# Tuning an antibody Fv against a Sphingomonas phasin domain

One glutamate stands out on this phasin domain-containing protein from Sphingomonas: the starting antibody holds it with two adjacent side chains, an arginine and a histidine. The rest of the site is mostly helical and rich in glutamines and charged residues.

Target: MTDDRNDMGRAAADAAQNATDRMRASGQHMLESGSTISTKILDQVESNTQEAFAAMRAAAQAKDLSQVMQIQSDYLRTQGQRSMEQAREIGQLIMQFGRASVSPGGGSDAA

Starting Fv: VH: QVQLLESGAELARPGASVKLSCKASGYTFALYDMQWVRQRPGQGLEWIGAIEPGDGGTRYSQKFKGKATLTADTSSSTASMQLSSLASEDSAVYYCARIESRHSYWGQGTSVTVSS VL: DIQMTQSPSSLSASLGGKVTITCKANQDINLLIAWYQHKPGKGPRLLIYYNKFLASGISSRFSGSGSGRDYSFSISNLEPEDAATYYCLQNRNDRITFGGGTKLEIK

Predicted starting complex, target first:
Amino acid sequence: MTDDRNDMGRAAADAAQNATDRMRASGQHMLESGSTISTKILDQVESNTQEAFAAMRAAAQAKDLSQVMQIQSDYLRTQGQRSMEQAREIGQLIMQFGRASVSPGGGSDAA
Amino acid sequence: QVQLLESGAELARPGASVKLSCKASGYTFALYDMQWVRQRPGQGLEWIGAIEPGDGGTRYSQKFKGKATLTADTSSSTASMQLSSLASEDSAVYYCARIESRHSYWGQGTSVTVSS
Amino acid sequence: DIQMTQSPSSLSASLGGKVTITCKANQDINLLIAWYQHKPGKGPRLLIYYNKFLASGISSRFSGSGSGRDYSFSISNLEPEDAATYYCLQNRNDRITFGGGTKLEIK
């Protein structure tokens, strides 16, 4: 009787401490992953903006519609490749932090 | 951080074939064309061809049709070029490159020496 | 394929001077021309894209101009590190063509 109550009391205390530790670890992980993902998104937006202005400056030197269309076509093809690469970069970060979140208690930032 | 790492130097006899490789890292290999360029001793840069790694589509310079064969393995992020029926004029440095309008990334070059 | 005729094939110039290199295409390439520097033991380096825009980190001593089929590239205020081989490159039709190259020596 004494052993069963003490064992149940220690198991409950251990479970509470483990849950507290998992919540702290998840909170720190969430903060770090959010900052890393936000910084990557800002880098991508800056890069996209630079590419867009480069294409606009190149189009401004154009003397006719054919030259404008060629430069814009080159930009759009390149931007399509860049957008797919950027999506993969964010997806990889989400998967990386999702694996770490599953270990300490789970959660991913899919949206 | 884009890196293109080419295979080591090759020594071959006339009539043989060699296969050069280019391992890509730091980007999604399947999304971008891989170009191949050669430079013979004392000569300029020559475009050989390109491969689209995602679907295996290839384009070749007229000069290199029948000489070069381009392949890509997306699971290993490796582009390859086989040069067949080697002759002394095929002795050169061969580059793999990812060439875009505003950016380019080049391998270190692979020396191929063809001698009797 | 589009052919690029680059001239001269070589030239020699003094420090602080200026040189001009030309490329002529056999058909219109619509400003889709780049200029590269190539030194032995290194991969080619992009200098100019879309005819006249400097690549990142490239000195304004380098410049490009032209249209249609006729393009030129200049280096002003020559420095010792400018000794290299220079190439024009076109990629209007997704089939790359280099000019024959110009070897620049600094005397």
């Amino acid at each position: 009787m004494t052993d069963d109550r003490n064992d149940m009391g220690r198991a409950a205390a251990d479970a509470a401490q483990n849950a507290t530790d998992r919540m702290r670890a998840s909170g720190q992980h969430m903060l770090e992953s959010g900052s890393t993902i936000s910084t990557k998104i800002l880098d991508q937006v800056e890069s996209n903006t630079q590419e867009a202005f480069a294409a606009m400056r190149a189009a401004a030197q154009a003397k006719d519609l054919s030259q404008v269309m060629q430069i814009q076509s080159d930009y759009l093809r390149t931007q399509g490749q860049r957008s797919m690469e950027q999506a993969r970069e964010i997806g990889q970060l989400i998967m990386q932090f999702g694996r770490a979140s599953v270990s300490p208690g789970g959660g991913s930032d899919a949206a | 951080q884009v890196q293109l790492l080419e295979s080591g130097a090759e020594l071959a006899r006339p009539g043989a074939s060699v296969k050069l490789s280019c391992k890509a890292s730091g980007y999604t290999f399947a999304l971008y064309d891989m170009q191949w360029v050669r430079q013979r001793p004392g000569q300029g840069l020559e475009w050989i061809g390109a491969i689209e790694p995602g679907d295996g589509g290839t384009r070749y310079s007229q000069k290199f049709k029948g000489k070069a064969t381009l392949t890509a393995d997306t699971s290993s992020s490796t582009a390859s070029m086989q040069l067949s029926s080697l002759a002394s004029e095929d002795s050169a440095v061969y580059y793999c490159a990812r060439i875009e309008s505003r950016h380019s990334y080049w391998g270190q070059g692979t020396s191929v020496t063809v001698s009797s | 394929d589009i052919q690029m005729t680059q001239s001269p094939s070589s030239l020699s110039a003094s420090l602080g001077g200026k040189v001009t290199i030309t490329c002529k295409a056999n058909q219109d390439i619509n400003l889709l021309i780049a200029w590269y520097q190539h030194k032995p033991g290194k991969g080619p380096r992009l200098l100019i894209y879309y005819n006249k825009f400097l690549a990142s980190g490239i000195s304004s001593r380098f410049s490009g101009s032209g249209s249609g089929r006729d393009y030129s590239f200049s280096i002003s205020n020559l420095e010792p590190e400018d000794a290299a081989t220079y190439y024009c490159l076109q990629n209007r039709n997704d089939r790359i063509t280099f000019g024959g190259g110009t070897k620049l020596e600094i005397k």

All structures and outcomes here are computed, so each verdict comes from a prediction and not from an experiment. Numbering is sequential along each chain and follows no antibody scheme. Each design is built on and compared with the best so far, called the reference.

## Heavy-chain F29L and L31F

Both changes are in CDR-H1. Heavy-chain F29 has no stable contact with the target, while L31 lies against target M84 and E85 and makes a backbone hydrogen bond to Q81. The verdict on the pair is a large predicted gain, and it becomes the reference.

Heavy-chain F31 gives up that hydrogen bond but keeps target M84 and E85 and reaches R88, which also gains a hydrogen bond from heavy-chain T28. The ring probably covers these long side chains better. Heavy-chain L29 makes no lasting contact, though it could contribute through loop shape.

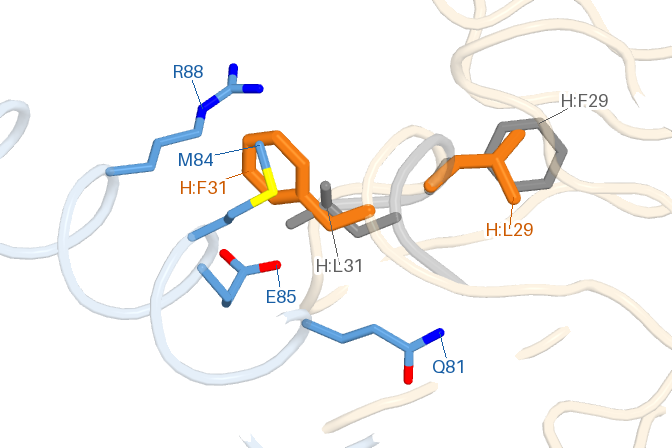
Heavy-chain L31F and F29L near target Q81, M84, E85 and R88, with old side chains gray, new ones orange and target residues blue. In every panel, a dashed line is a polar contact in that particular model; only those that persist from model to model count as bonds in the text.

## Light-chain N30T and F53V

Light-chain N30, in CDR-L1, rests against target Q67 and Q70. Light-chain F53, in CDR-L2, covers target R57 and A58. Adding these changes should make binding much weaker, so the reference stays.

The threonine keeps both glutamine contacts and hydrogen-bonds to target Q70, but the valine meets only target A54. Losing the ring's coverage is a plausible cause, although neither change is tested alone.

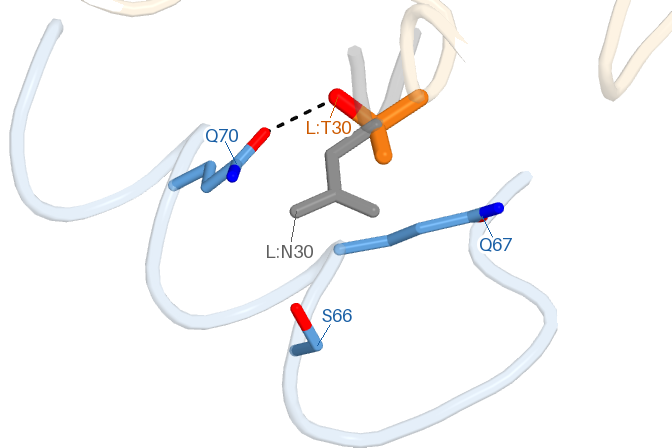
Light-chain N30T beside target S66, Q67 and Q70.

## Heavy-chain R102Y

This CDR-H3 arginine forms a salt bridge with target E51 and leans on A54. Once tyrosine takes its place, the Fv is predicted to bind far more loosely, and the change is dropped.

The variant has no reliable modelled pose, so its contacts cannot be read. Presumably a rigid, neutral ring cannot replace a flexible cation next to the glutamate.

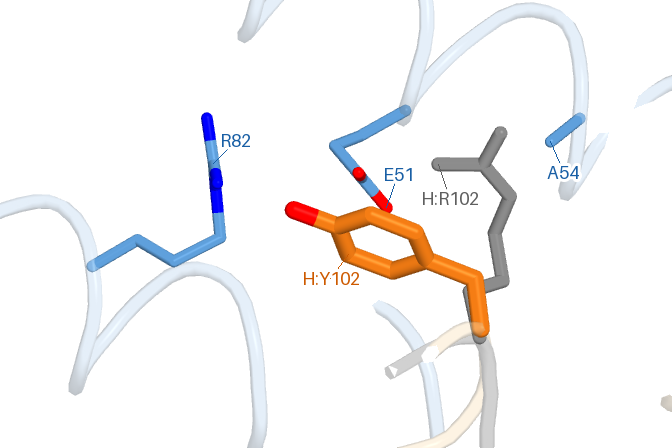
Heavy-chain R102Y overlaid on the earlier design's pose, with target E51, A54 and R82.

## Heavy-chain L29F and light-chain R92K

Heavy-chain L29, which has no regular target partner, reverts to phenylalanine. Light-chain R92, in CDR-L3, lies against target Q70. Taken together, the changes score as a large predicted loss, and neither is kept.

The Fv cannot be placed with confidence. Lysine preserves the charge, so arginine's reach or leucine's effect on CDR-H1 may matter, but this design cannot separate them.

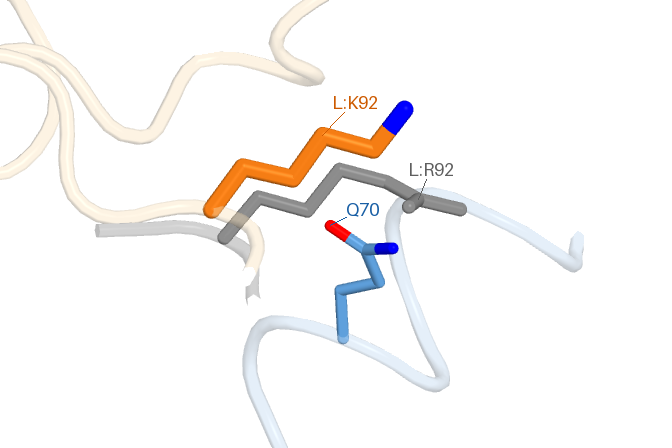
Light-chain R92K next to target Q70.

## Heavy-chain F31Y

Heavy-chain F31 spans target M84, E85 and R88. Adding a hydroxyl to its ring should leave binding about the same, and phenylalanine stays.

Tyrosine touches the same residues, suggesting that the ring does the work and the hydroxyl is simply tolerated.

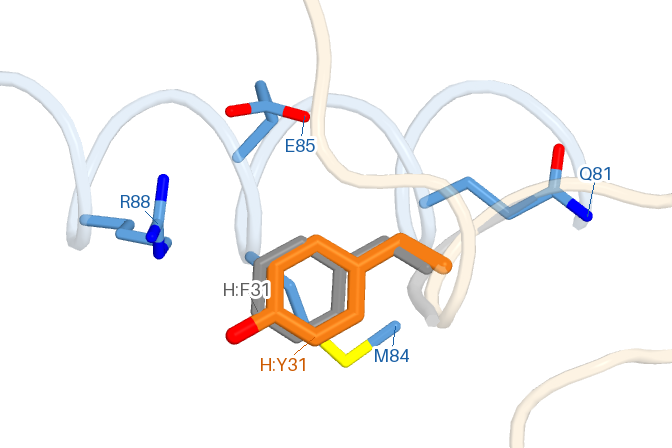
Heavy-chain F31Y among target Q81, M84, E85 and R88.

## Heavy-chain Y32K and light-chain L31Y

Heavy-chain Y32, in CDR-H1, contacts target Q81 and E85. Light-chain L31, in CDR-L1, sits against target Q61, A62 and Q67. With both changes in place, the Fv is expected to hold the target much more loosely, so the reference stands.

No dependable pose emerges. Lysine may give up useful aromatic packing, or the new tyrosine may crowd its neighbours.

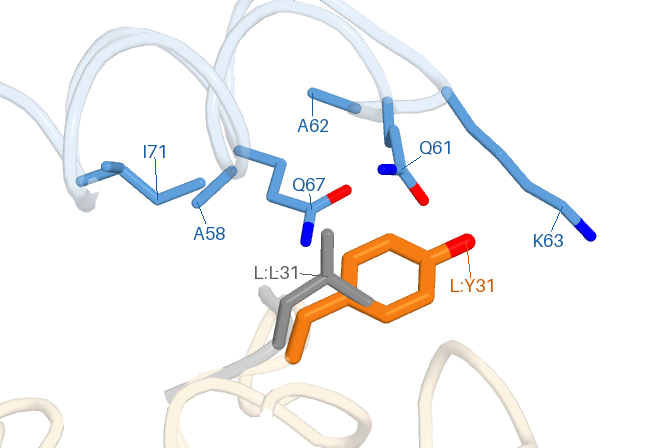
Light-chain L31Y near target Q61, A62, K63 and Q67.

## Heavy-chain E52Y and light-chain L31P

Heavy-chain E52, in CDR-H2, has no consistent target contact, and light-chain L31 still meets target Q61, A62 and Q67. The computed verdict is a gain, and both changes enter the reference.

The tyrosine only grazes target M84, while the proline sits against Q67 and I71. Heavy-chain Y32 gains a hydrogen bond to target E85 as heavy-chain T28 loses its side-chain bonds to E85 and R88. Proline may stiffen CDR-L1, and removing an acid may suit the region around target E85, but the credit cannot be divided.

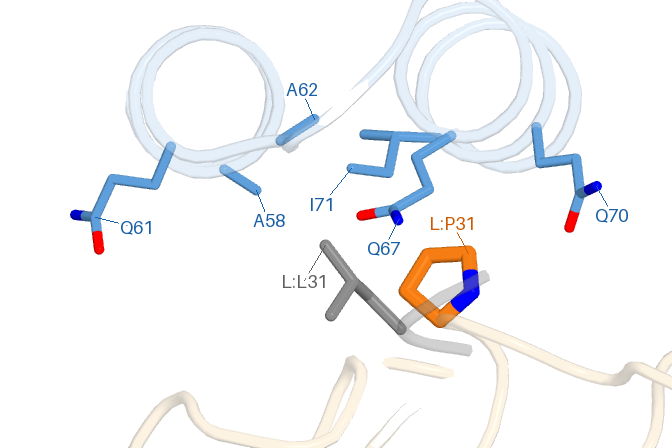
Light-chain L31P with target Q61, A62, Q67 and I71.

## Light-chain P31I and Y49T

Light-chain P31 touches target Q67 and I71, whereas light-chain Y49, a framework residue, just brushes target A54. Making both changes should weaken binding, and they are set aside.

Isoleucine keeps proline's partners, and threonine has no stable target contact. Farther away, heavy-chain Y32 loses its hold on target E85 and heavy-chain T28 regains its earlier hydrogen bonds, which hints at a shift in how the Fv sits.

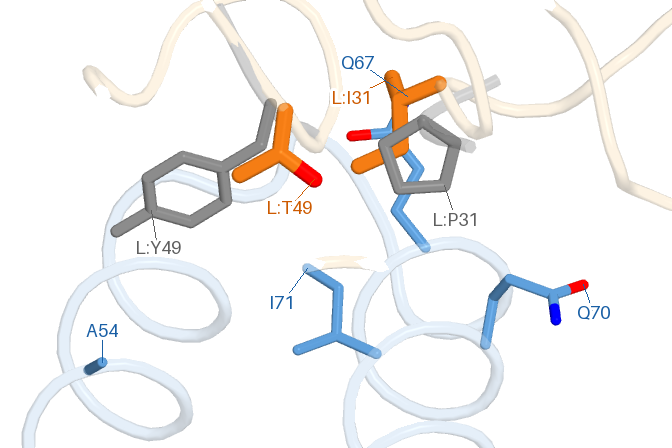
Light-chain P31I and Y49T with target A54, Q67, Q70 and I71.

## Light-chain I29D

This CDR-L1 isoleucine makes no sustained contact with the target. Once aspartate replaces it, the Fv is predicted to bind more tightly, and this design becomes the reference.

The aspartate only skims target S66 and Q70, but its neighbours rearrange. Light-chain N30 gains a hydrogen bond to target D64 and a backbone one to Q70. Light-chain L32 picks up target Q67, while light-chain P31 releases Q67 and I71. The benefit probably comes from resetting the loop.

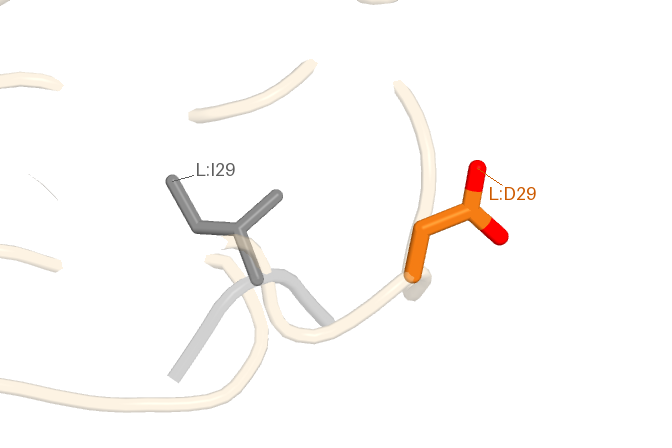
Light-chain I29D, with the old binder overlaid on the new pose and no target residue near enough to draw.

## Heavy-chain S101D and light-chain Y49N

Heavy-chain S101, in CDR-H3, hydrogen-bonds to target D74, and light-chain Y49 lightly touches target A54. The pair scores as a predicted loss and is not kept.

The aspartate loses that bond and makes only glancing contact with target D74 and T78, while the asparagine finds no steady partner. An acid facing another acid is likely unfavorable, though removing the tyrosine could also account for the loss.

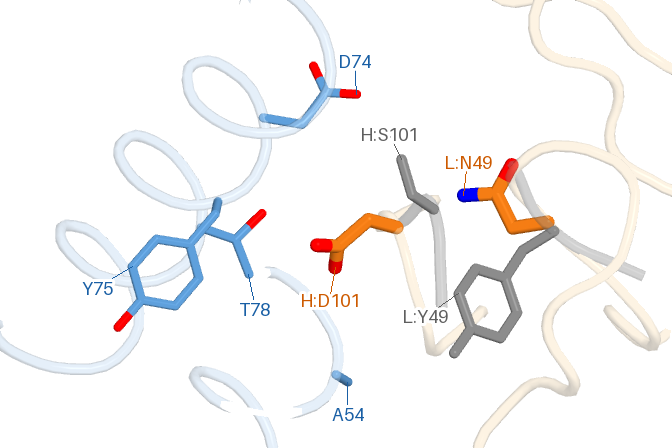
Heavy-chain S101D and light-chain Y49N with target A54, D74, Y75 and T78.

## Heavy-chain Y52L and light-chain Y49R

Both tyrosines are marginal contacts, the heavy-chain one with target M84 and the light-chain one with target A54. Replacing them this way should make binding weaker, so both remain.

Neither new side chain engages the target consistently. So little direct contact is lost that the interface offers no clear explanation.

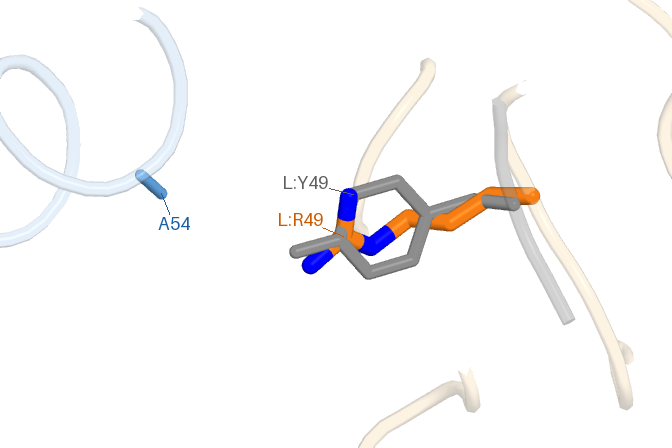
Light-chain Y49R near target A54.

## Light-chain R92M and D94Y

In CDR-L3, light-chain R92 rests on target Q70, and light-chain D94 only just reaches target R77. With both swapped, the Fv is expected to bind much as before, and the reference is unchanged.

The tyrosine settles against target R77, while the methionine retains little contact with Q70. Light-chain L32 adds a backbone hydrogen bond to that glutamine. A gain and a loss may cancel, or neither change may matter much.

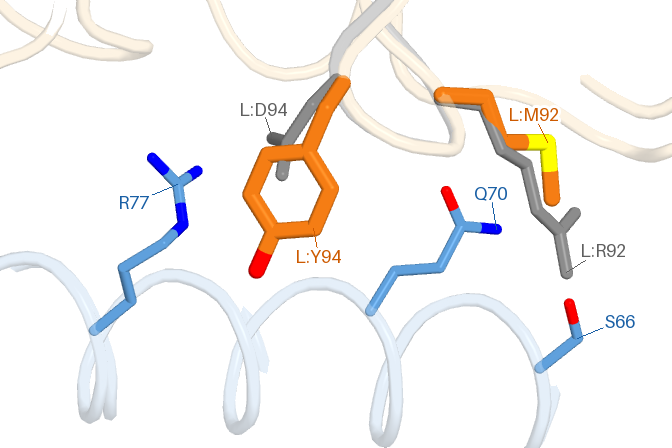
Light-chain R92M and D94Y beside target S66, Q70 and R77.

## Heavy-chain R102E

This change reverses the charge of the arginine that pairs with target E51 and contacts A54. The predicted verdict is a loss, so arginine stays.

The salt bridge is gone, and the new carboxylate lies close to target E51, where repulsion is the likely penalty.

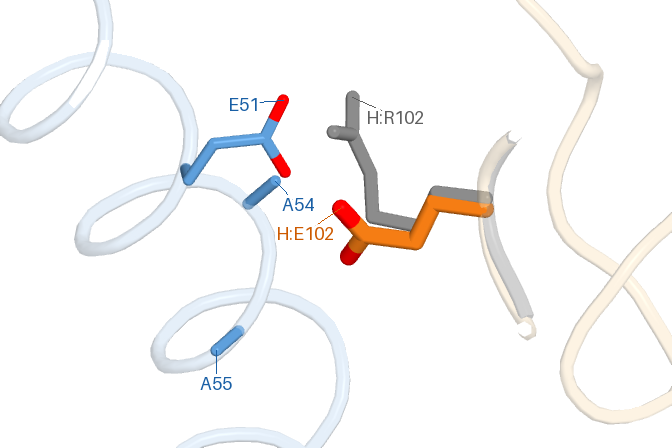
Heavy-chain R102E with target E51, A54 and A55.

## Heavy-chain F31W and light-chain P31L

Heavy-chain F31 covers target M84, E85 and R88, while light-chain P31 now only grazes target Q70. Adding these changes should make no real difference to binding, and they are not carried forward.

Tryptophan keeps the same packing and adds a backbone hydrogen bond to target Q81. Leucine merely brushes target Q67. Unless opposing effects cancel, the heavy-chain site accepts a larger ring and the proline is dispensable in this background.

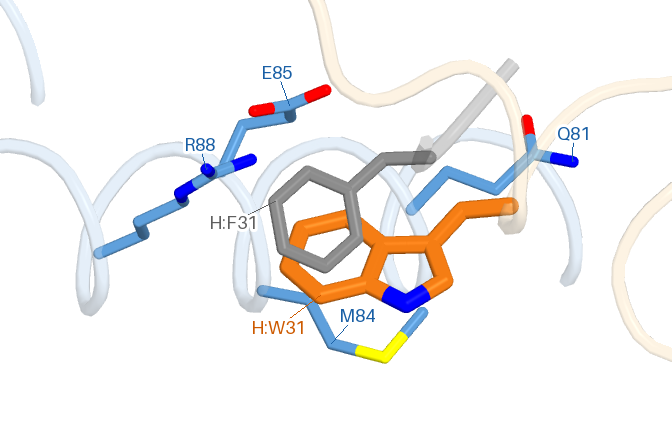
Heavy-chain F31W against target Q81, M84, E85 and R88.

## Heavy-chain R102H

Here histidine replaces the arginine that bridges to target E51 and lies along A54. With this variant in place, the modelled Fv binds more loosely, and the reference holds.

Histidine hydrogen-bonds to target E51 but loses the salt bridge and the A54 contact. It is shorter and mostly neutral, so, like tyrosine and glutamate, it probably lacks the right combination of reach and positive charge.

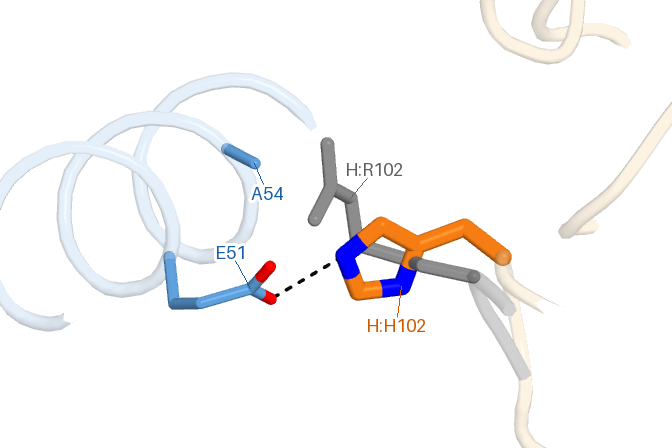
Heavy-chain R102H next to target E51 and A54.

## Light-chain N30R and Y49Q

Light-chain N30 hydrogen-bonds to target D64 and Q67, and through its backbone to Q70. Light-chain Y49 sits at the edge of target A54. Scored together, the changes give a predicted loss and are discarded.

Arginine forms a salt bridge with target D64 and keeps the backbone bond, but loses the bond to Q67. The new glutamine makes no lasting contact. Either change could be responsible, so the arginine's own effect remains open.

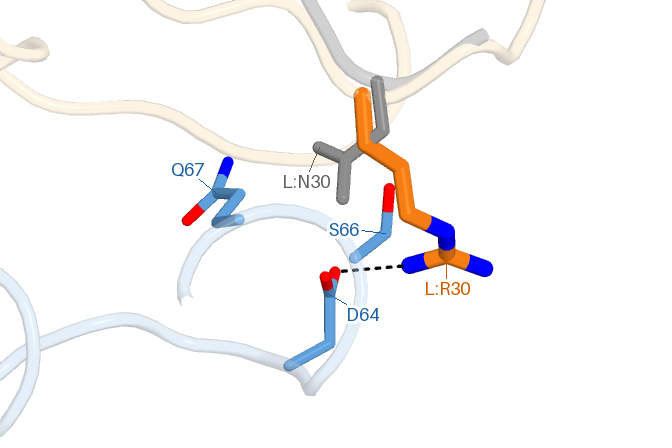
Light-chain N30R with target D64, S66 and Q67.

## Light-chain Y49L

The framework tyrosine, with its faint contact to target A54, now changes alone. Putting leucine here should weaken binding, so tyrosine is retained.

Leucine has no stable target partner. Elsewhere, packing is lost between heavy-chain Y32 and target E85, and between light-chain R92 and target Q70. Local contacts do not explain the result, but the ring may support the neighbouring loops. That would fit the losses in the paired designs carrying threonine, asparagine, arginine or glutamine here.

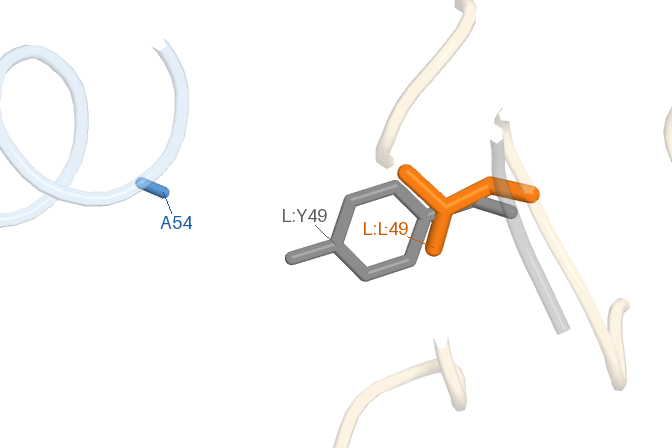
Light-chain Y49L beside target A54.

## The best design and what the target wants

The best design is the one that introduces light-chain I29D. It also carries light-chain L31P and heavy-chain F29L, L31F and E52Y. It is predicted to bind far better than the start, and its interface is modelled with confidence.

Final Fv: VH: QVQLLESGAELARPGASVKLSCKASGYTLAFYDMQWVRQRPGQGLEWIGAIYPGDGGTRYSQKFKGKATLTADTSSSTASMQLSSLASEDSAVYYCARIESRHSYWGQGTSVTVSS VL: DIQMTQSPSSLSASLGGKVTITCKANQDDNPLIAWYQHKPGKGPRLLIYYNKFLASGISSRFSGSGSGRDYSFSISNLEPEDAATYYCLQNRNDRITFGGGTKLEIK

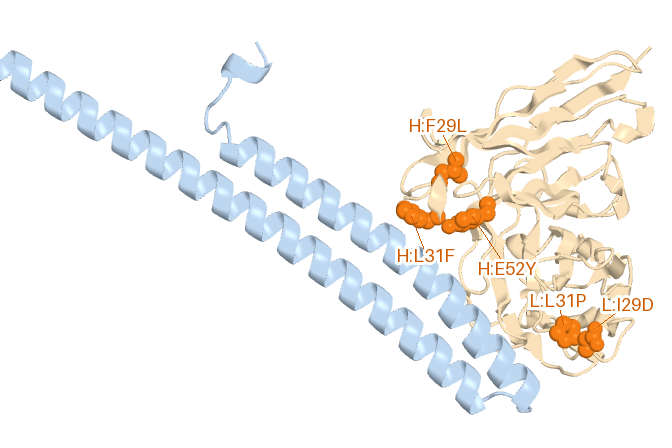
The final complex, with the target pale blue, the binder pale orange and side chains that differ from the start as orange spheres.

On the heavy chain, the predictions favor a long, positive side chain facing target E51. Heavy-chain R102 outperforms every replacement tried, and its neighbour H103 bonds to the same glutamate. They also favor an aromatic ring at heavy-chain position 31 across target M84, E85 and R88. Phenylalanine and tyrosine do about equally well, and tryptophan appears tolerated in a paired design. Heavy-chain T28 and Y32 supply hydrogen bonds to target E85, while the hydroxyls of heavy-chain S101 and light-chain Y50 meet target D74.

On the light chain, the predictions favor aspartate over isoleucine at position 29, apparently because it helps N30 and L32 engage target D64, Q67 and Q70. Light-chain K52 bonds to the backbone of target Q61. Light-chain F53 covers target A58 and Q61, and light-chain R92 lies against target Q70, though the evidence for keeping these two comes only from paired changes and is mixed for the arginine.

The predictions argue against putting acids opposite target E51 and, less certainly, D74, and against removing the rings of heavy-chain Y32 or light-chain F53 without testing each alone. They also favor keeping light-chain Y49: it hardly contacts the target, yet every design that replaces it is predicted to bind more weakly.